Engineer: The target is bacterial dihydrofolate reductase: MSAKASVFIATSLDGFIARTDGNLDWLDAASATVPAGEDCGYSAFMESVDVLVMGRKTFEKVRTLGPWPYGDTAVIVLSRNPIPFPDDLPDCVTHSSESPAELHRRLSEQGAEKLYIDGGVTIQRFMRAGLINEMIITAIPVLLGDGIPLHGALDRDVRLNHRGTQTFDWGFVQSTYAVNATEDERPKANADK

The starting minibinder is: MLEIKNPTLEEAFKYIDEFAKERGATASILYIDFLGIIHFELTDKKGKKREYALAGNKIRELK

Backbone model:
Amino acid sequence: MSAKASVFIATSLDGFIARTDGNLDWLDAASATVPAGEDCGYSAFMESVDVLVMGRKTFEKVRTLGPWPYGDTAVIVLSRNPIPFPDDLPDCVTHSSESPAELHRRLSEQGAEKLYIDGGVTIQRFMRAGLINEMIITAIPVLLGDGIPLHGALDRDVRLNHRGTQTFDWGFVQSTYAVNATEDERPKANADK
Amino acid sequence: MLEIKNPTLEEAFKYIDEFAKERGATASILYIDFLGIIHFELTDKKGKKREYALAGNKIRELK
Repeated sequence: MSAKASVFIATSLDGFIARTDGNLDWLDAASATVPAGEDCGYSAFMESVDVLVMGRKTFEKVRTLGPWPYGDTAVIVLSRNPIPFPDDLPDCVTHSSESPAELHRRLSEQGAEKLYIDGGVTIQRFMRAGLINEMIITAIPVLLGDGIPLHGALDRDVRLNHRGTQTFDWGFVQSTYAVNATEDERPKANADK
Repeated sequence: MLEIKNPTLEEAFKYIDEFAKERGATASILYIDFLGIIHFELTDKKGKKREYALAGNKIRELK
């Protein structure tokens, strides 16, 4: 059984995940509007995750934390070069220099059913490889005008099937899409006959 | 001071710990969500638990 790779992320209404310099001030401001105890389904999503995959930059930001925020969830840090891990990290945090396709195959063979892909560069790498199966996108009611896009450049259109949308009283809109990568992609030349 | 971009979660955890000490309680982090909101609880000396969220620079109790 092939693992399903999911994205769970906030974007501006105009599709950015960060400012051009990586700043998240707009997201911090929006978080203050969320009622205490609300998380837009995040904890339920994390309960379903077998492996969290992130890049070096995301790991380095998380590593500056005091407590490790992912509990016993298996975490794989993708980078070309080995990363020194502090001794206090859980044993389920490991490094890999595999490509997205190699890692996805290995995790699937190991029995992982759901992967959470996090970090802008890592998401874009998995998306270019056609490995993203699901996107849960929370649109924040702000226009940034410029920034780092969720998907990056695409060689061809990626078809999505809408699974559902939830609105929140504080103005967030969360939509879930299935990604139809291989079986639902059609050659554009055949479509234009 | 790391004010230029985003404060570190280390600074946020220290703030939560100070908030708990002011109330005669200990803090336990429950989780951090995809928005960066830290969900935590305070346990007082009698074992009573109250839930809170830190979003940006504001701590608010769950109703």

Analyst: All the structures and binding effects here come from computation, not measurement.

Engineer: How would you characterise the impact of L62V on the bound state?

Analyst: The bound state is predicted to be stabilised. The binder's loop residue Leu62 rests against the target's Ala36 and Gly37, and valine does the same. A shorter side chain may sit more comfortably on these small residues, but the contacts don't explain the gain. This design becomes the baseline.

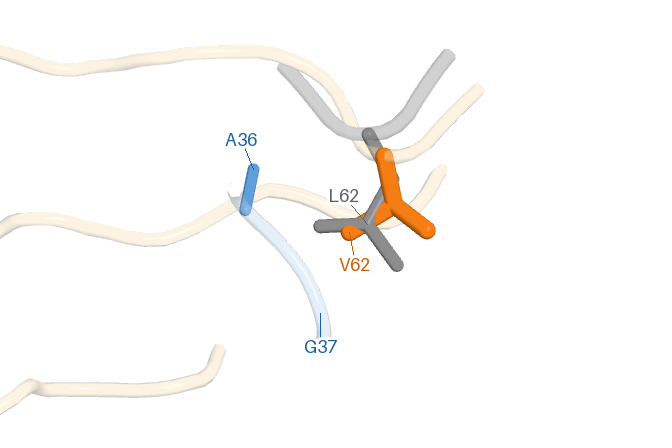
L62V beside the target's Ala36 and Gly37, with the old side chain gray, the new one orange and target residues blue. Here and below, any dashes link polar atoms that lie close in one sampled model; the discussion ignores those that don't recur across predictions.

Engineer: Rank a design with H39L, A55H, K58R and R60T against the baseline: which binds more strongly?

Analyst: The baseline, by a wide predicted margin; the variant has no reliable pose. In the baseline, binder Ala55 lies against target Ser31, and binder Arg60 hydrogen-bonds to the target backbone at Ala32 and Val34. The binder's His39 and Lys58 make little contact. Crowding at 55 or losing arginine's reach could be responsible, but the mutations can't be separated.

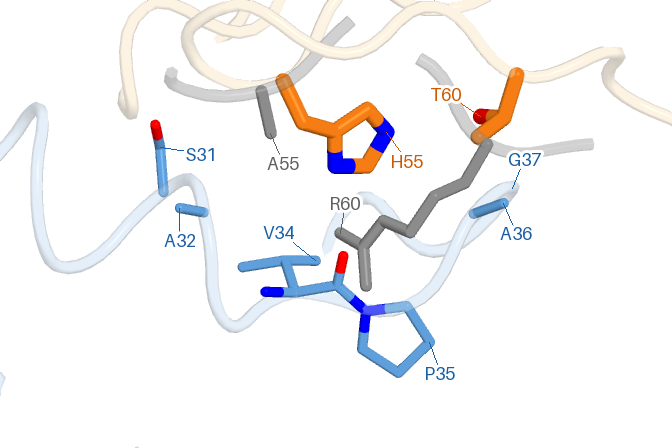
A55H and R60T near the target's Ser31, Ala32 and Val34.

Engineer: Is E61K a gain or a loss for binding, in your view?

Analyst: Seemingly neither; the prediction is a wash. Binder position 61, on the fourth strand, only grazes target Ala36 with either side chain, which probably explains why reversing its charge matters so little. Glu61 stays.

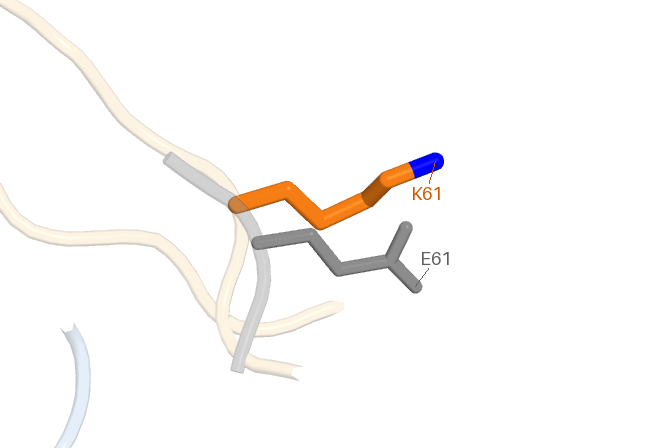
E61K, with no target residue close enough to be drawn.

Engineer: Does I4V damage the interface?

Analyst: No, predicted binding holds. Ile4, in the binder's opening loop, has no consistent partner, while valine settles against the target's Gly22 and Leu24. The added contact brings no clear advantage, so the baseline is unchanged.

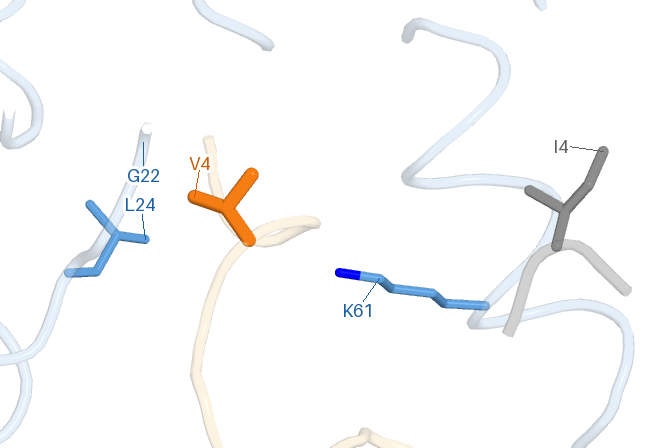
I4V near the target's Gly22, Leu24 and Lys61, with the old binder laid onto the new pose.

Engineer: Does D33W render the binder less effective?

Analyst: Yes, far less effective in the prediction, with no dependable bound arrangement. Asp33, on the binder's first strand, fits against the target's Asp39 and Tyr42. Tryptophan's large double ring probably can't be accommodated in that space. We keep Asp33.

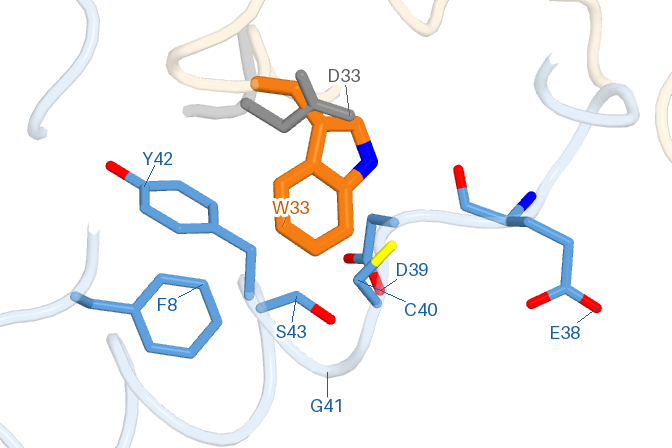
D33W laid onto the earlier design's pose, near the target's Asp39, Cys40 and Tyr42.

Engineer: Does F34L give better affinity than the baseline has?

Analyst: No, much poorer predicted affinity. The binder's loop residue Phe34 nestles among the target's Phe8, Ile9, Ala10, Cys40, Tyr42 and Thr138. Leucine retains only Phe8, Ile9 and Tyr42, and a new contact between binder Leu35 and target Ser31 doesn't compensate. I infer that this pocket suits a flat ring better than a branched aliphatic group. Phe34 stays.

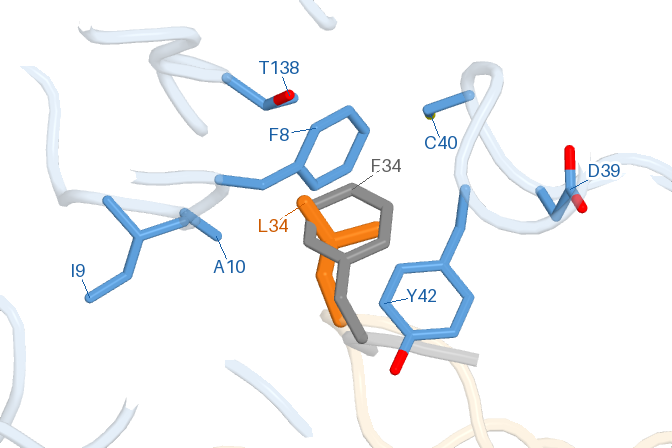
F34L among the target's Phe8, Ile9, Ala10, Cys40, Tyr42 and Thr138.

Engineer: What do K5F, L35F, A53L and R60S together do to the bound state?

Analyst: They are predicted to destabilise it severely, leaving no trustworthy pose. In the baseline, binder Lys5 only brushes target Thr64, but binder Leu35 has hydrophobic partners in the target's Leu27 and Phe172. Binder Ala53 touches target Ala36, and Arg60 supplies its hydrogen bonding to the target backbone. Extra bulk at 35 or 53, or the shortened side chain at 60, might each hurt. None is adopted.

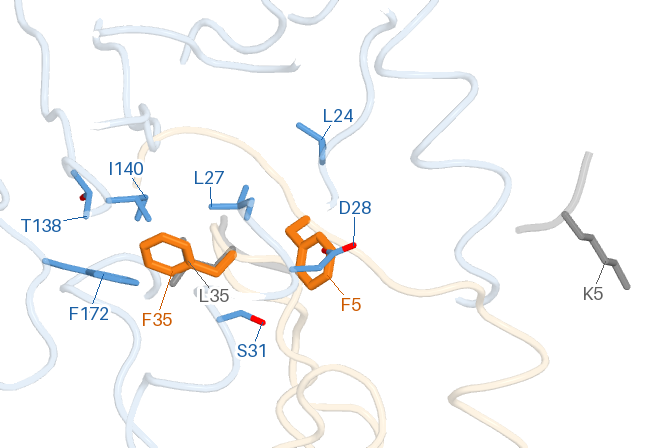
L35F and K5F laid onto the earlier design's pose, near the target's Leu24, Leu27 and Phe172.

Engineer: Which binds more strongly, the baseline or a design with N6Y, L35Y, I37N and V62I?

Analyst: The baseline is predicted to be far stronger, and the variant can't be placed with confidence. Binder Leu35 again becomes aromatic, while Ile37, which covers the target's Ser31 and Val34, turns polar. The binder's Val62 grows beside target Ala36 and Gly37, and its Asn6 had hardly any contact to lose. Disrupted hydrophobic packing is plausible, though no single mutation can be blamed.

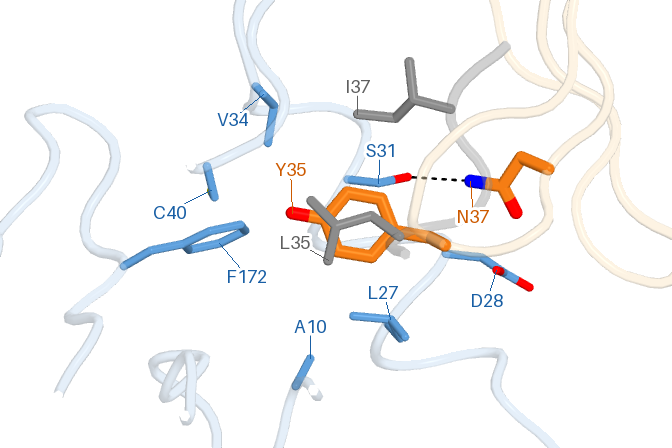
L35Y and I37N near the target's Leu27, Ser31, Val34 and Phe172.

Engineer: Would you call Y31A a gain or a loss?

Analyst: Neither, according to the prediction. Tyr31, on the binder's first strand, hydrogen-bonds to target Asp39 and leans on Tyr42 and Ser43; alanine merely skims target Pro69. Meanwhile, the binder's first helix gains contacts with the target's Lys61, Val62 and Thr64 and loses one with Gly66. Either that compensates or the tyrosine contributes less than its contacts suggest. The baseline keeps Tyr31.

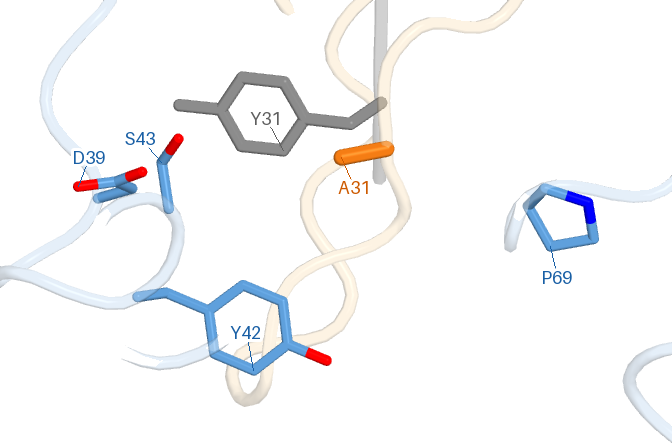
Y31A beside the target's Asp39, Tyr42, Ser43 and Pro69.

Engineer: Does A53T harm the interface?

Analyst: No, it is predicted to benefit binding. Position 53, on the binder's third strand, touches target Ala36 before and after. Elsewhere, binder Leu9 meets target Lys61 and binder Glu10 forms a backbone hydrogen bond with target Thr64, while binder Phe13 leaves target Gly66. Similar shifts accompanied Y31A without a gain, so they may not be the cause. Threonine's beta branch, which suits strands, may steady the binder or improve the fit. This is the new baseline.

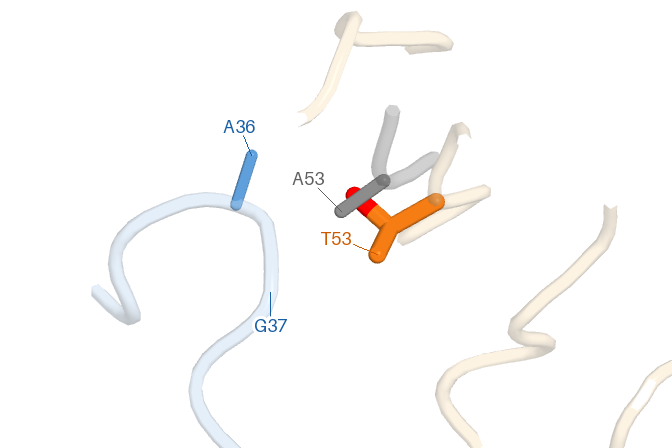
A53T beside the target's Ala36 and Gly37.

Engineer: Does L35W make the binder less effective?

Analyst: Yes, far less effective by prediction, and no convincing pose emerges. Binder Leu35 sits against target Phe172, and this time it alone changes. The site probably lacks room for a bulky ring, which also fits the designs carrying phenylalanine or tyrosine there. Leucine is retained.

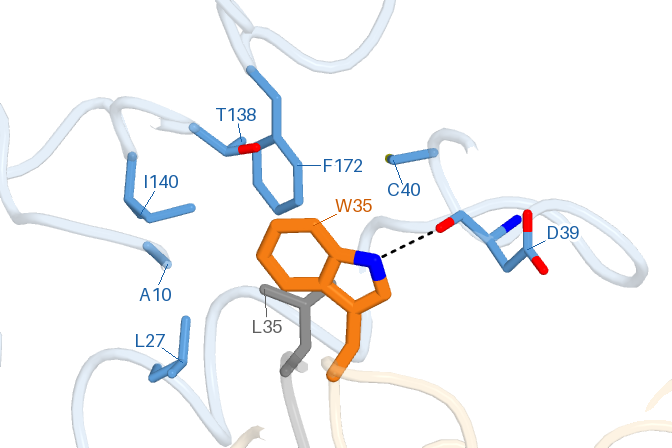
L35W near the target's Leu27, Ile140 and Phe172.

Engineer: Do I4F, Y31R, F34H and G56A give better affinity than the baseline has?

Analyst: Yes, better predicted affinity. Where binder Ile4 had no steady partner, phenylalanine reaches a largely hydrophobic patch formed by the target's Ile17, Ala18, Gly22, Leu24 and Ile148. Binder Arg31 replaces tyrosine's hydrogen bond to target Asp39 with a salt bridge, still lying along Tyr42 and Ser43.

Binder His34 keeps a flat ring against the target's Phe8, Ile9 and Tyr42, giving up Ala10 and Cys40 but hydrogen-bonding to Thr138. Binder Gly56 scarcely met the target, whereas alanine touches target Ala32 and hydrogen-bonds through the backbone to Asp28. The binder's Glu3 and Lys5 also gain hydrogen bonds to the target backbone at Gly120 and Asp21, respectively, while its first helix loses some contacts. The credit can't be divided, and all four mutations enter the baseline.

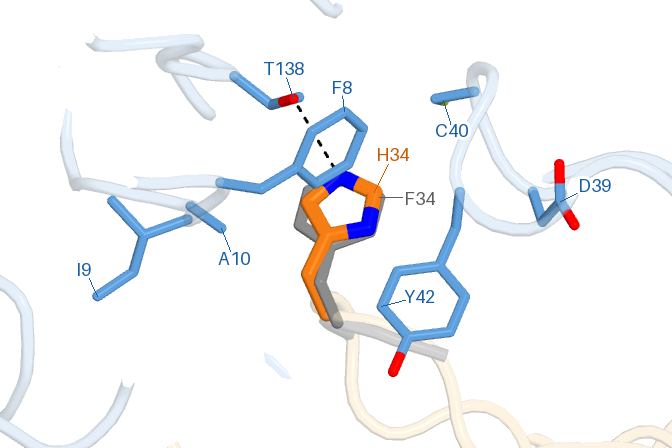
F34H among the target's Phe8, Ile9, Tyr42 and Thr138.

Engineer: How does D33N affect the bound state?

Analyst: Its predicted stability is essentially unaltered. Asparagine at binder position 33 meets the target's Asp39 and Tyr42 just as aspartate does, with minor rearrangements elsewhere. Removing a negative charge beside that target aspartate brings no clear benefit. Together with the tryptophan result, this suggests that size matters more than charge here. Asp33 remains.

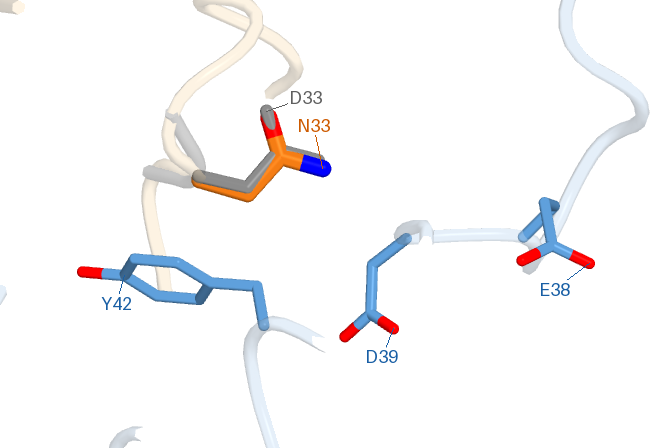
D33N beside the target's Glu38, Asp39 and Tyr42.

Engineer: Rank a design with P7I, R31Y, D33M and A55S against the baseline.

Analyst: The baseline is expected to bind far more strongly; the variant's placement is unresolved. The design replaces binder Pro7, which rests on the target's Asp25 and Asp28, and removes the salt bridge to target Asp39. It also lengthens binder residue 33 and adds a hydroxyl at 55, beside target Ser31. Earlier baselines tolerated Tyr31, so crowding by Met33 is a reasonable suspect, but it isn't isolated. None carries forward.

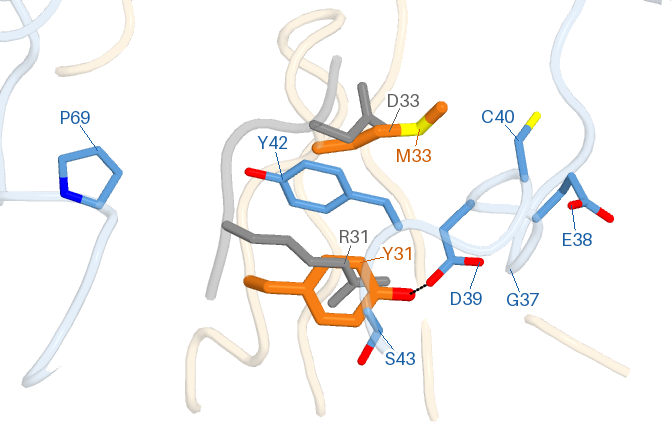
R31Y and D33M near the target's Asp39, Tyr42 and Ser43.

Engineer: Is T53Y a gain or a loss?

Analyst: Seemingly a loss, going by the prediction. Binder Thr53 touches only target Ala36, while tyrosine adds Val34 and Pro35 and hydrogen-bonds to the Val34 backbone. The binder's first helix gains contacts too. However, binder Lys5 loses its hydrogen bond to target Asp21, and binder Asn6 leaves the target's Leu24 and Asp28. The large ring may shift the binder, buying local contacts at the expense of distant ones. Thr53 stays.

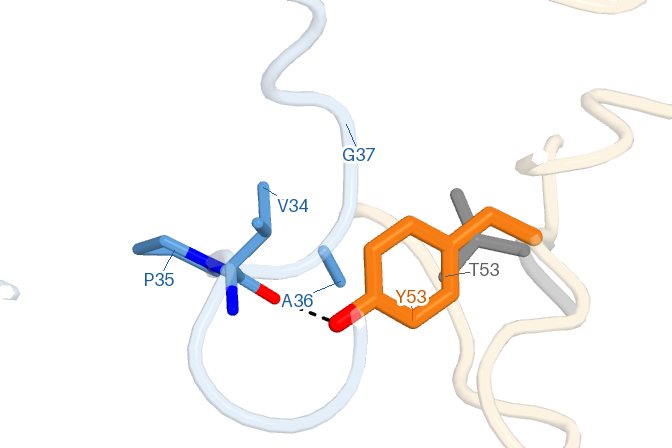
T53Y beside the target's Val34, Pro35 and Ala36.

Engineer: Does T53V damage the interface?

Analyst: No, binding likely holds in the model. Valine keeps the contact with target Ala36, although binder Glu10 loses a salt bridge to target Lys61. Valine has threonine's shape without its hydroxyl, suggesting that compact branching is what helps at 53. The baseline stands.

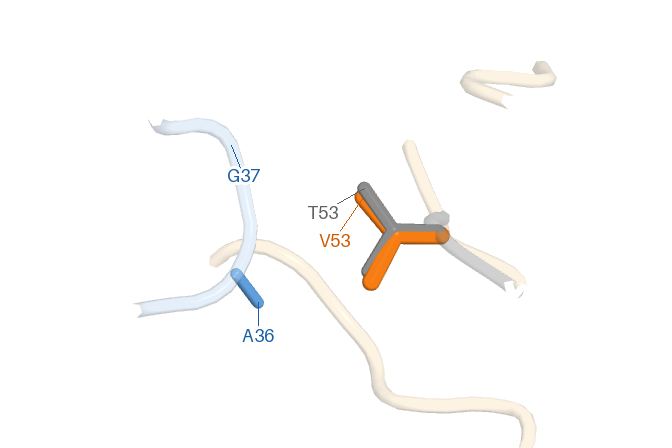
T53V beside the target's Ala36 and Gly37.

Engineer: Which design is best overall?

Analyst: The one carrying I4F, Y31R, F34H, A53T, G56A and L62V. It is predicted to bind far better than the start, with a confidently modelled interface. Its sequence is: MLEFKNPTLEEAFKYIDEFAKERGATASILRIDHLGIIHFELTDKKGKKREYTLAANKIREVK

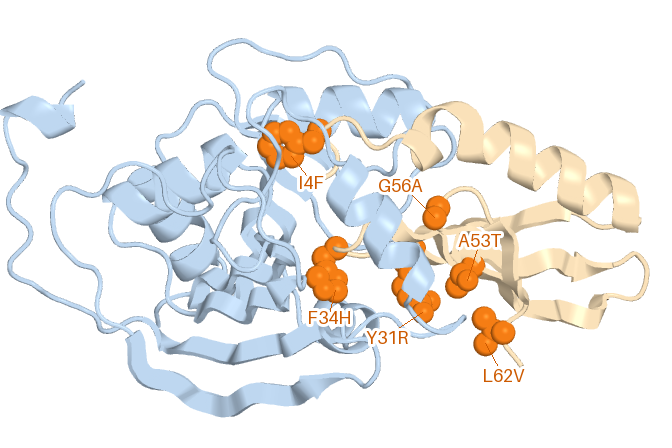
The final complex, with the target pale blue, the binder pale orange and side chains that differ from the start as orange spheres.

Engineer: What does this target want from a binder?

Analyst: The predictions favor a closely fitted core at binder positions 33 to 35: a compact aspartate or asparagine against target Asp39 and Tyr42, a phenylalanine or histidine ring in the pocket by Phe8 and Ile9, and leucine against Phe172. Along the target's Ala36 and Gly37, they favor small branched side chains, threonine or valine at binder position 53 and valine at 62.

The best design also places Phe4 on the target's Ile17 and Leu24 patch, Arg31 against target Asp39 and Ala56 by target Ala32, though these are supported only as a group with His34. The binder's Ile37, Ala55 and Arg60 seem worth keeping, but were never changed alone. Binder position 61 tolerates either charge.

The predictions argue against tryptophan at binder positions 33 or 35, leucine at 34 and tyrosine at 53. Extra contacts are no guarantee of improvement, and added bulk looks useful only where the target has room for it.